The target is a nitroreductase family protein.

Target sequence: MELLDVMLKRRSTRKFNQEPITKEELDKILASALLAPTSMNRKPCNFMVVERKETLEELSKAKDHGADLISGADKAIVVVADTFLADTWIEDSSIALTYMHLMAAELDIGSCWVQIHLRSRDGVDSEEIVREILKIDDYYRVVGILALGHSDNIPKPHSLEDIDKNKIHFLV

Starting nanobody binder, numbered sequentially along its chain: DVQLQASGGGSVQAGGSLRLSCVASQNLSRFPFMGWYRQVPGSQRERVALIHRDIIFYAGSVEGRFTISRDNAKNSIYLQMNNLKPEDSAVYYCRASDITAYWGQGTQVTVSS

Predicted structure:
């Protein structure tokens, strides 16, 4: 499959079935995250794989809106960044999340990026809630969580005809 | 199942020295962060010294008086405390973390004037 076709196919999936993600599939998704470029090759990101239904349920309550889909996922990958190592941890984490989202699409696995940075639950920082659930040290920051699962209903692929070319400006 | 065993606390007069030791049950290369914290009753724990990979940080109140070091062969980290002051009196905790923080039990340091 060509990379552009994978990009068109990639959609956020919020409803998952009961089919488990295999070890081979998970290994490819994690490998894509570890291959993602980082500023000055500093590699500040670590990847916590969450498989326990109880923990997925706790994560689904980490922010006011947009996390409840996690409770139905087969797995979630939480990206945790060492900010002493890199001041570009937001960018580095976001690139890793994107690589995993694209690899999931290539494998016909549904995925959804759940934003954690700059979100809250009842006025409490969602990042602190996630760190508490997963016992993450406060030297680490969390940009987002990738929820993963197979789905019976895959959203319609994007079309190149629908892109907004007005966002492209040539400097002449 | 990471265990940290801290020792070396005690009582000393102001101007004196103590050396704290902390032995880890795991190879120190596992932990990007290793350090010493202290706590006075009724206050939050404060960071005293930190090793992040090969870079060392000190709290301003102890800089120049305290030295953190490690011995990978013994899975140990140390805090050499010189020119101790009464305000250094606290329970001292070693800490190591990979993504999760692990704490040793405290060792009491008491500095009398």
């Amino acid at each position: 499959m060509e990379l552009l076709d994978v990009m068109l196919k990639r959609r956020s999936t919020r409803k998952f079935n009961q089919e488990p993600i295999t070890k081979e599939e998970l290994d490819k998704i994690l490998a894509s995250a570890l291959l993602a470029p980082t500023s000055m090759n500093r590699k500040p990101c670590n990847f916590m794989v969450v498989e326990r239904k109880e923990t997925l349920e706790e994560l689904s309550k980490a922010k006011d809106h947009g996390a409840d889909l996690i409770s139905g996922a087969d797995k979630a990958i939480v990206v945790v960044a060492d900010t002493f190592l890199a001041d570009t941890w937001i960018e580095d984490s976001s690139i890793a999340l994107t690589y995993m989202h694209l690899m999931a699409a290539e494998l016909d696995i549904g995925s959804c990026w759940v934003q954690i940075h700059l979100r809250s639950r009842d006025g409490v920082d969602s990042e602190e809630i996630v760190r508490e659930i997963l016992k993450i040290d406060d030297y680490y920051r969390v940009v987002g969580i990738l929820a993963l699962g197979h789905s019976d209903n895959i959203p319609k692929p994007h079309s190149l005809e629908d892109i907004d070319k007005n966002k492209i400006h040539f400097l002449v | 199942d990471v265990q940290l065993q801290a020792s070396g606390g005690g009582s000393v007069q102001a101007g004196g020295s103590l050396r704290l030791s902390c032995v880890a049950s795991q190879n120190l290369s596992r932990f990007p962060f290793m350090g010493w914290y202290r706590q006075v009753p009724g206050s939050q724990r404060e960071r005293v010294a930190l090793i992040h990979r090969d870079i060392i940080f000190y709290a301003g109140s102890v800089e120049g008086r305290f030295t953190i070091s490690r011995d990978n062969a013994k899975n140990s980290i140390y805090l050499q405390m010189n020119n101790l002051k009464p305000e250094d009196s606290a329970v001292y905790y070693c800490r190591a973390s990979d993504i999760t923080a692990y704490w040793g039990q405290g060792t009491q340091v008491t500095v009398s004037s």

All structures and binding outcomes here are computer predictions, not measurements.

## Trial 1: T100→I and A101→L

Together, T100→I and A101→L in the binder's CDR3 loop are likely to be highly beneficial for binding, relative to the starting design. T100 hydrogen-bonds to the backbone of target K135, whereas I100 packs against that residue. A101 only grazes target D137, whereas L101 packs against it and forms a backbone-to-backbone hydrogen bond with K135.

Elsewhere, binder R53 gains a salt bridge to target D82, binder R95 settles against target Y139, and binder D98 loses its backbone hydrogen bond to target Y140. The larger nonpolar side chains may seat CDR3 better, though neither can be credited alone. This design becomes the parent, the best so far and the basis for further substitutions.

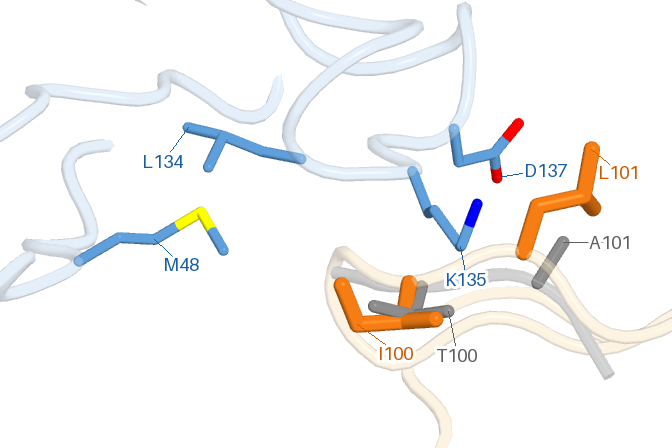
T100→I and A101→L, with old side chains in gray, new ones in orange, and target M48, L134, K135 and D137 in blue. Only one of the repeated predictions is pictured each time, with dashes for its possible hydrogen bonds; the discussion ignores those that don't recur across predictions.

## Trial 2: L101→R

Introduced into this parent, L101→R is a predicted setback for binding. Arginine keeps leucine's contacts with target K135 and D137 and adds a salt bridge to target E132, while binder R95 stops packing against target Y139. Charged groups must shed water to pair, so the new bridge may return too little to offset the lost packing. L101 stays.

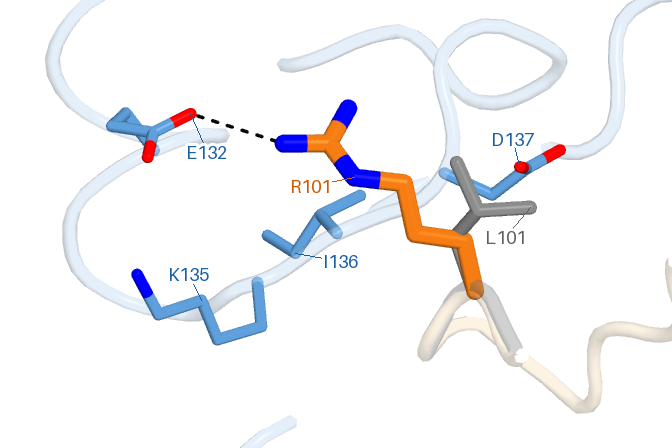
L101→R beside target E132, K135, I136 and D137.

## Trial 3: I99→V

What I99→V does, basically, is boost predicted binding. Both CDR3 residues nestle among target N46, M48, V80, I136 and Y140 and pair backbones with target D137. Valine, shorter by one carbon, adds a backbone hydrogen bond to Y140. It plausibly fills this largely hydrophobic pocket while letting the main chain sit more favorably. V99 is carried forward.

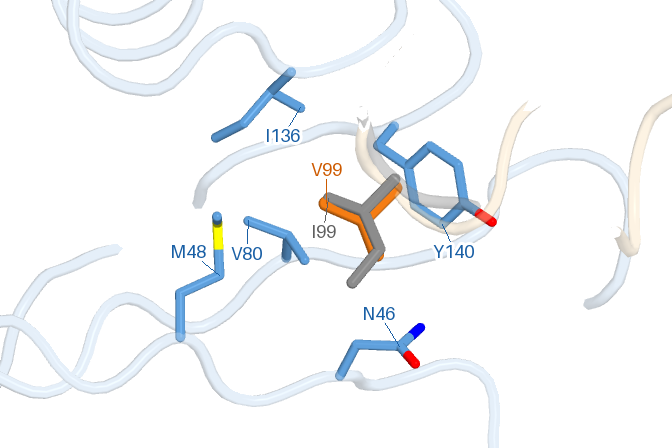
I99→V among target N46, M48, V80, I136 and Y140.

## Trial 4: L50→Y

Under L50→Y, in CDR2, predicted binding to the target is severely impaired. Leucine lies against the rings of target F84 and Y139, but tyrosine keeps only F84. Binder F57 also loses its packing on F84, and binder V99 its hydrogen bond to target Y140. The larger, rigid ring probably fits poorly here and disturbs its neighbors. The parent keeps L50.

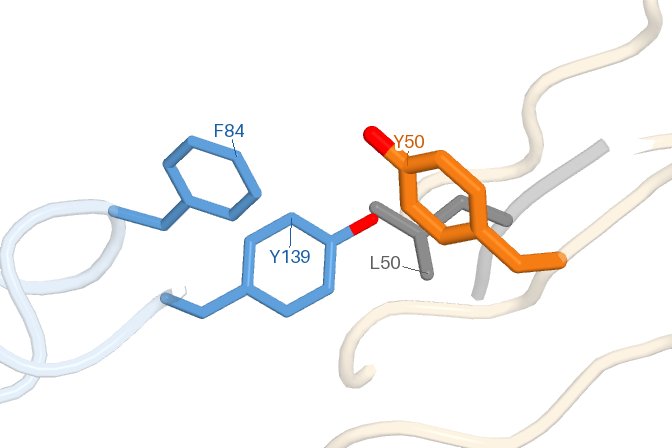
L50→Y with target F84 and Y139.

## Trial 5: F33→L

F33→L, in CDR1, is likely to be detrimental to binding relative to the parent. Phenylalanine spans target D82, F84, Y139 and Y140, while leucine reaches only F84 and Y139. Binder L50 also comes away from F84, binder R53 loses its salt bridge to D82, and binder V99 loses its hydrogen bond to Y140. The broad ring seems to organize this patch in a way that hydrophobicity alone cannot. F33 is retained.

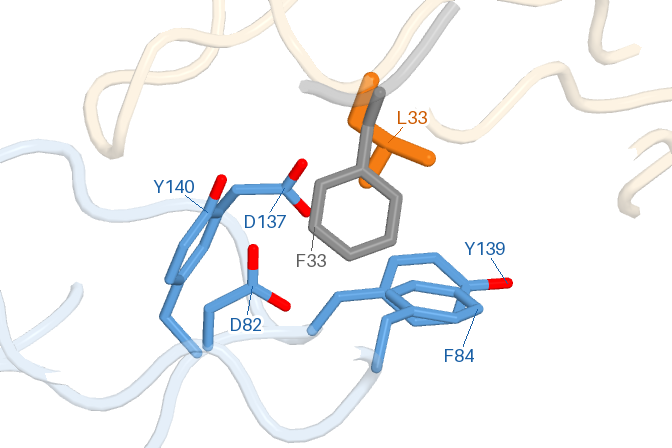
F33→L with target D82, F84, D137, Y139 and Y140.

## Trial 6: V99→D

In this binder, V99→D is a major setback for predicted binding. Valine occupies the pocket around target M48, V80 and I136, but the aspartate variant has no reliable placement on the target, so its contacts cannot be read. A likely cause is the cost of burying a negative charge in mostly nonpolar surroundings. The parent is unchanged.

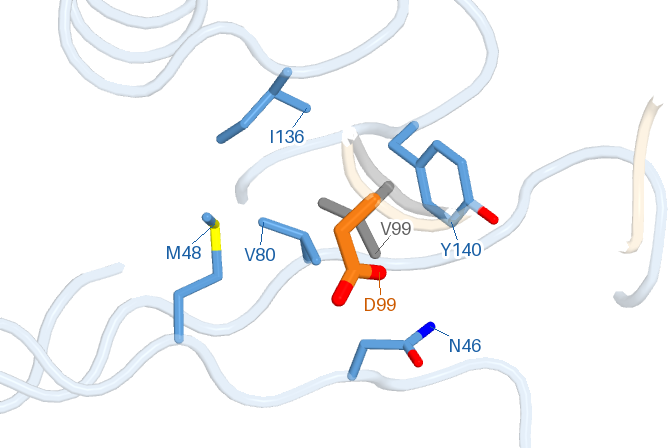
V99→D laid onto the parent's pose, with target N46, M48, V80, I136 and Y140.

## Trial 7: P32→T

The computed effect of P32→T, in CDR1, is to boost binding. Proline and threonine alike only brush target D82 and Y140. Meanwhile, binder R53 loses its salt bridge to D82, and binder I100 its packing against target K135. The contacts do not explain the gain, although removing proline's backbone constraint might let the loop relax. T32 joins the parent.

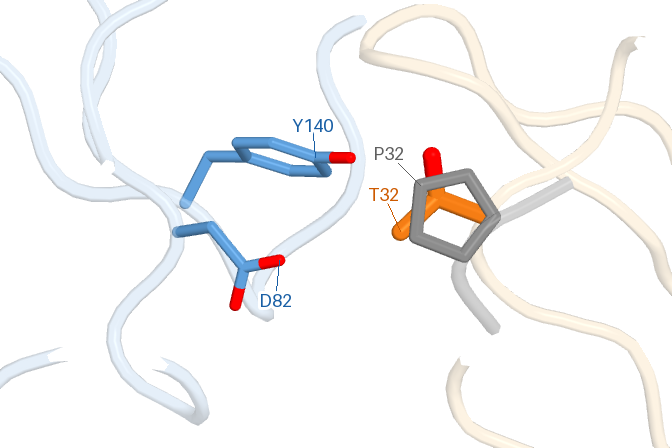
P32→T near target D82 and Y140.

## Trial 8: T32→R

Binding under T32→R is predicted to be impaired. Like threonine, arginine makes only glancing contact with target D82 and Y140, and it forms no salt bridge with the aspartate. Binder V99 loses its hydrogen bond to Y140, which hints that the long side chain disturbs the interface indirectly. T32 stays.

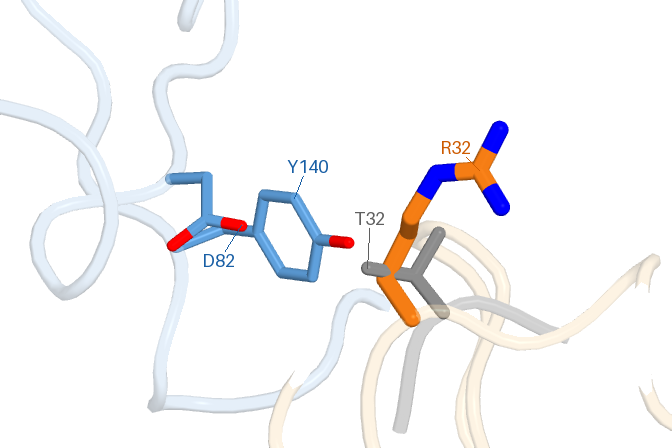
T32→R near target D82 and Y140.

## Trial 9: L28→T, F57→Y and I100→V

Taken together, L28→T, F57→Y and I100→V are likely to benefit binding relative to the parent. Position 28, in CDR1, has no lasting contact with the target before or after. In CDR2, Y57 rests on target F84 just as F57 does. In CDR3, I100 packs against target M48 in the parent, whereas V100 only skims target M48, L134 and K135.

No new interaction accounts for the gain, and the effects of the substitutions cannot be separated. All three are carried forward.

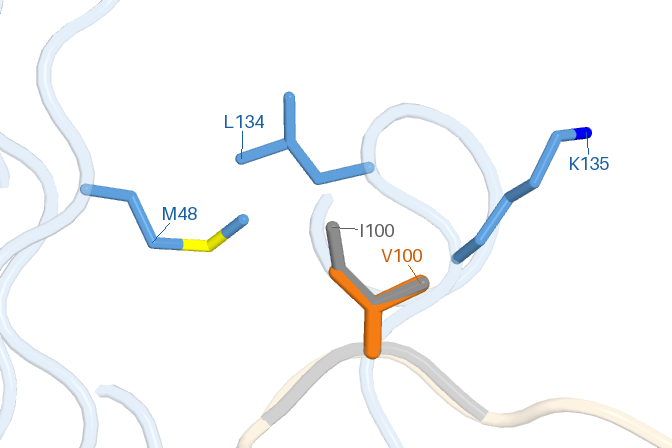
I100→V with target M48, L134 and K135.

## Trial 10: V99→R, V100→I and L101→I

Introduced together into CDR3, V99→R, V100→I and L101→I are a large predicted setback. In the parent, V99 fills the target's pocket, V100 makes only light contact, and L101 lies along target K135 and D137. The variant finds no dependable binding position.

Arginine is the main suspect, since it brings bulk and charge to the pocket, while isoleucine at 100 is tolerated in earlier parents. That remains an inference, and L101→I may contribute. None is kept.

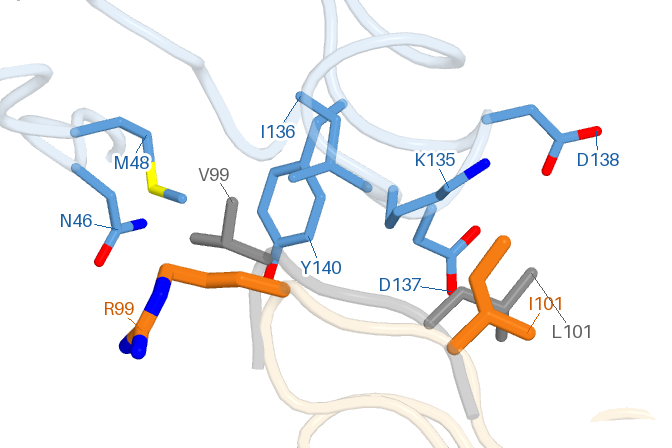
V99→R and L101→I with target N46, M48, K135, I136, D137, D138 and Y140.

## Trial 11: V99→W

What V99→W does is sharply reduce predicted binding. Tryptophan still contacts target N46, M48, V80 and Y140 and keeps the backbone pairing with target D137. However, it loses valine's packing on target I136 and the hydrogen bond to Y140. The indole is probably too large to seat properly, so size appears to matter here as well as hydrophobicity. V99 remains.

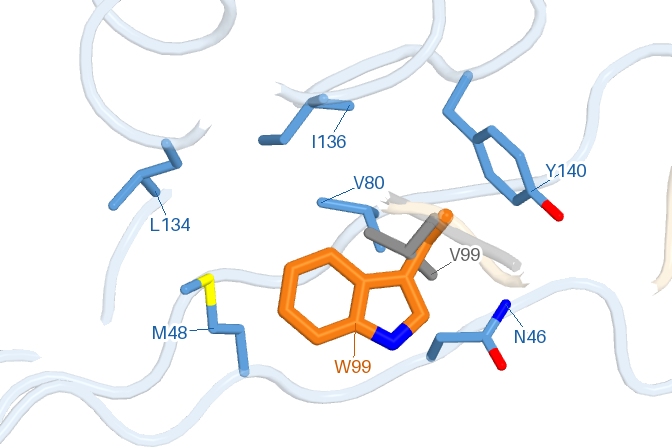
V99→W among target N46, M48, V80, L134, I136 and Y140.

## Trial 12: T32→H, R95→M and L101→M

Under T32→H in CDR1, with R95→M and L101→M in CDR3, modelled binding is greatly impaired. In the parent, T32 hardly meets the target, R95 forms a salt bridge with target D137 and leans on target Y139, and L101 contacts target K135 and D137. The variant cannot be placed with confidence. Uncharged methionine cannot replace the salt bridge, which is a plausible cause, but the other substitutions may share the blame. The parent stands.

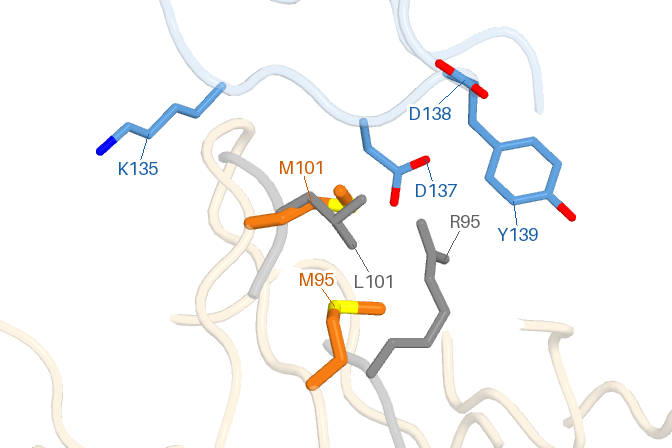
L101→M and R95→M with target K135, D137, D138 and Y139.

## Trial 13: L50→H

Relative to the parent, L50→H is likely to be highly detrimental to binding. Where leucine packs against target F84 and Y139, histidine merely grazes Y139, and binder F33 loses its packing on target D82, F84 and Y140. Binder T32 gains a hydrogen bond to Y140 and binder R53 regains its salt bridge to D82, apparently without compensating. As with tyrosine, a more polar ring seems a poor replacement for leucine's branched, nonpolar shape. L50 is kept.

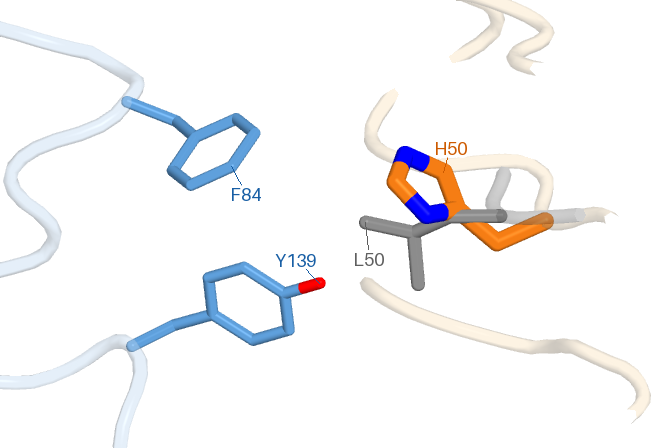
L50→H with target F84 and Y139.

## Trial 14: R95→I

Introduced on its own, R95→I is a severe setback for predicted binding. Arginine pairs with target D137 and packs against target Y139, whereas the isoleucine variant has no trustworthy pose. This isolates position 95 and suggests that its positive charge, its reach or both are needed, in line with trial 12. R95 stays.

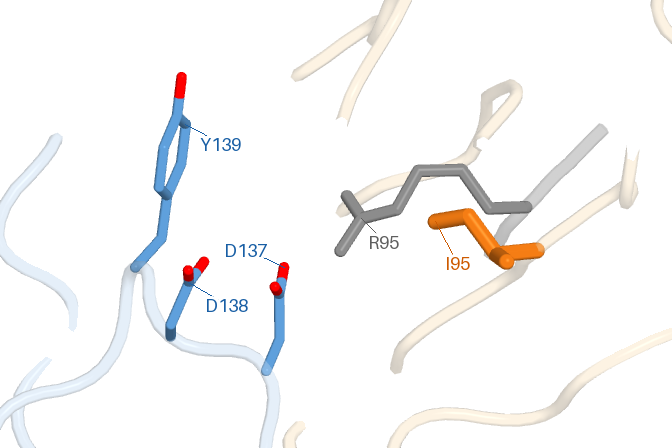
R95→I with target D137, D138 and Y139.

## Trial 15: S97→K

The expected effect of S97→K, in CDR3, is to reduce binding greatly. Serine sits against target D137 and hydrogen-bonds to it, while the lysine variant yields no convincing complex. Although a positive charge might seem to suit D137, binder R95 already pairs with it, and lysine may be too long for the space. S97 is retained.

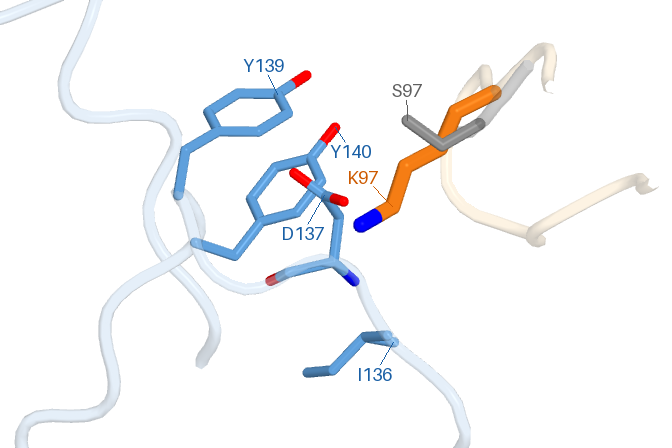
S97→K with target I136, D137, Y139 and Y140.

## The resulting design

The best design overall comes from trial 9 and differs from the start by L28→T, P32→T, F57→Y, I99→V, T100→V and A101→L. It is predicted to bind far better than the starting nanobody, and its interface is modelled with confidence.

Final sequence: DVQLQASGGGSVQAGGSLRLSCVASQNTSRFTFMGWYRQVPGSQRERVALIHRDIIYYAGSVEGRFTISRDNAKNSIYLQMNNLKPEDSAVYYCRASDVVLYWGQGTQVTVSS

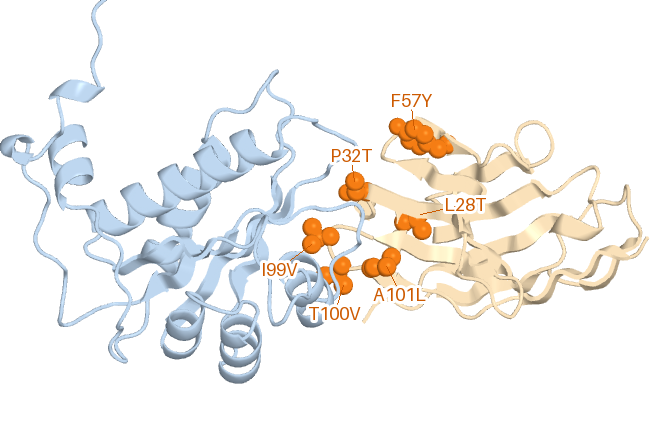
The whole final complex, with the target in pale blue, the binder in pale orange, and side chains that differ from the start as orange spheres.

## What this target wants

The predictions favor a CDR3 that runs along the target loop from K135 to Y140, held by backbone hydrogen bonds from binder positions 99 and 101. Position 99 calls for a compact hydrophobic side chain, with valine ahead of isoleucine, and leucine is preferred to arginine at 101. Target D137 is best served by binder R95 alongside the small, hydrogen-bonding S97.

Around target F84 and Y139, the predictions favor an aromatic ring at binder position 33 and leucine at 50. Binder Y57 adds packing on F84, framework residues Y37 and R47 hydrogen-bond to Y139, and binder H52 and R53 meet the target loop carrying D82 and L85, though none of these five is tested on its own. At the rim, threonine is favored over proline or arginine at binder position 32.

In the binder, the predictions argue against charge or great bulk at 99, tyrosine or histidine at 50, trading the ring at 33 for leucine, a nonpolar replacement for R95, and lysine at 97. They also discourage gaining a salt bridge at the expense of close packing.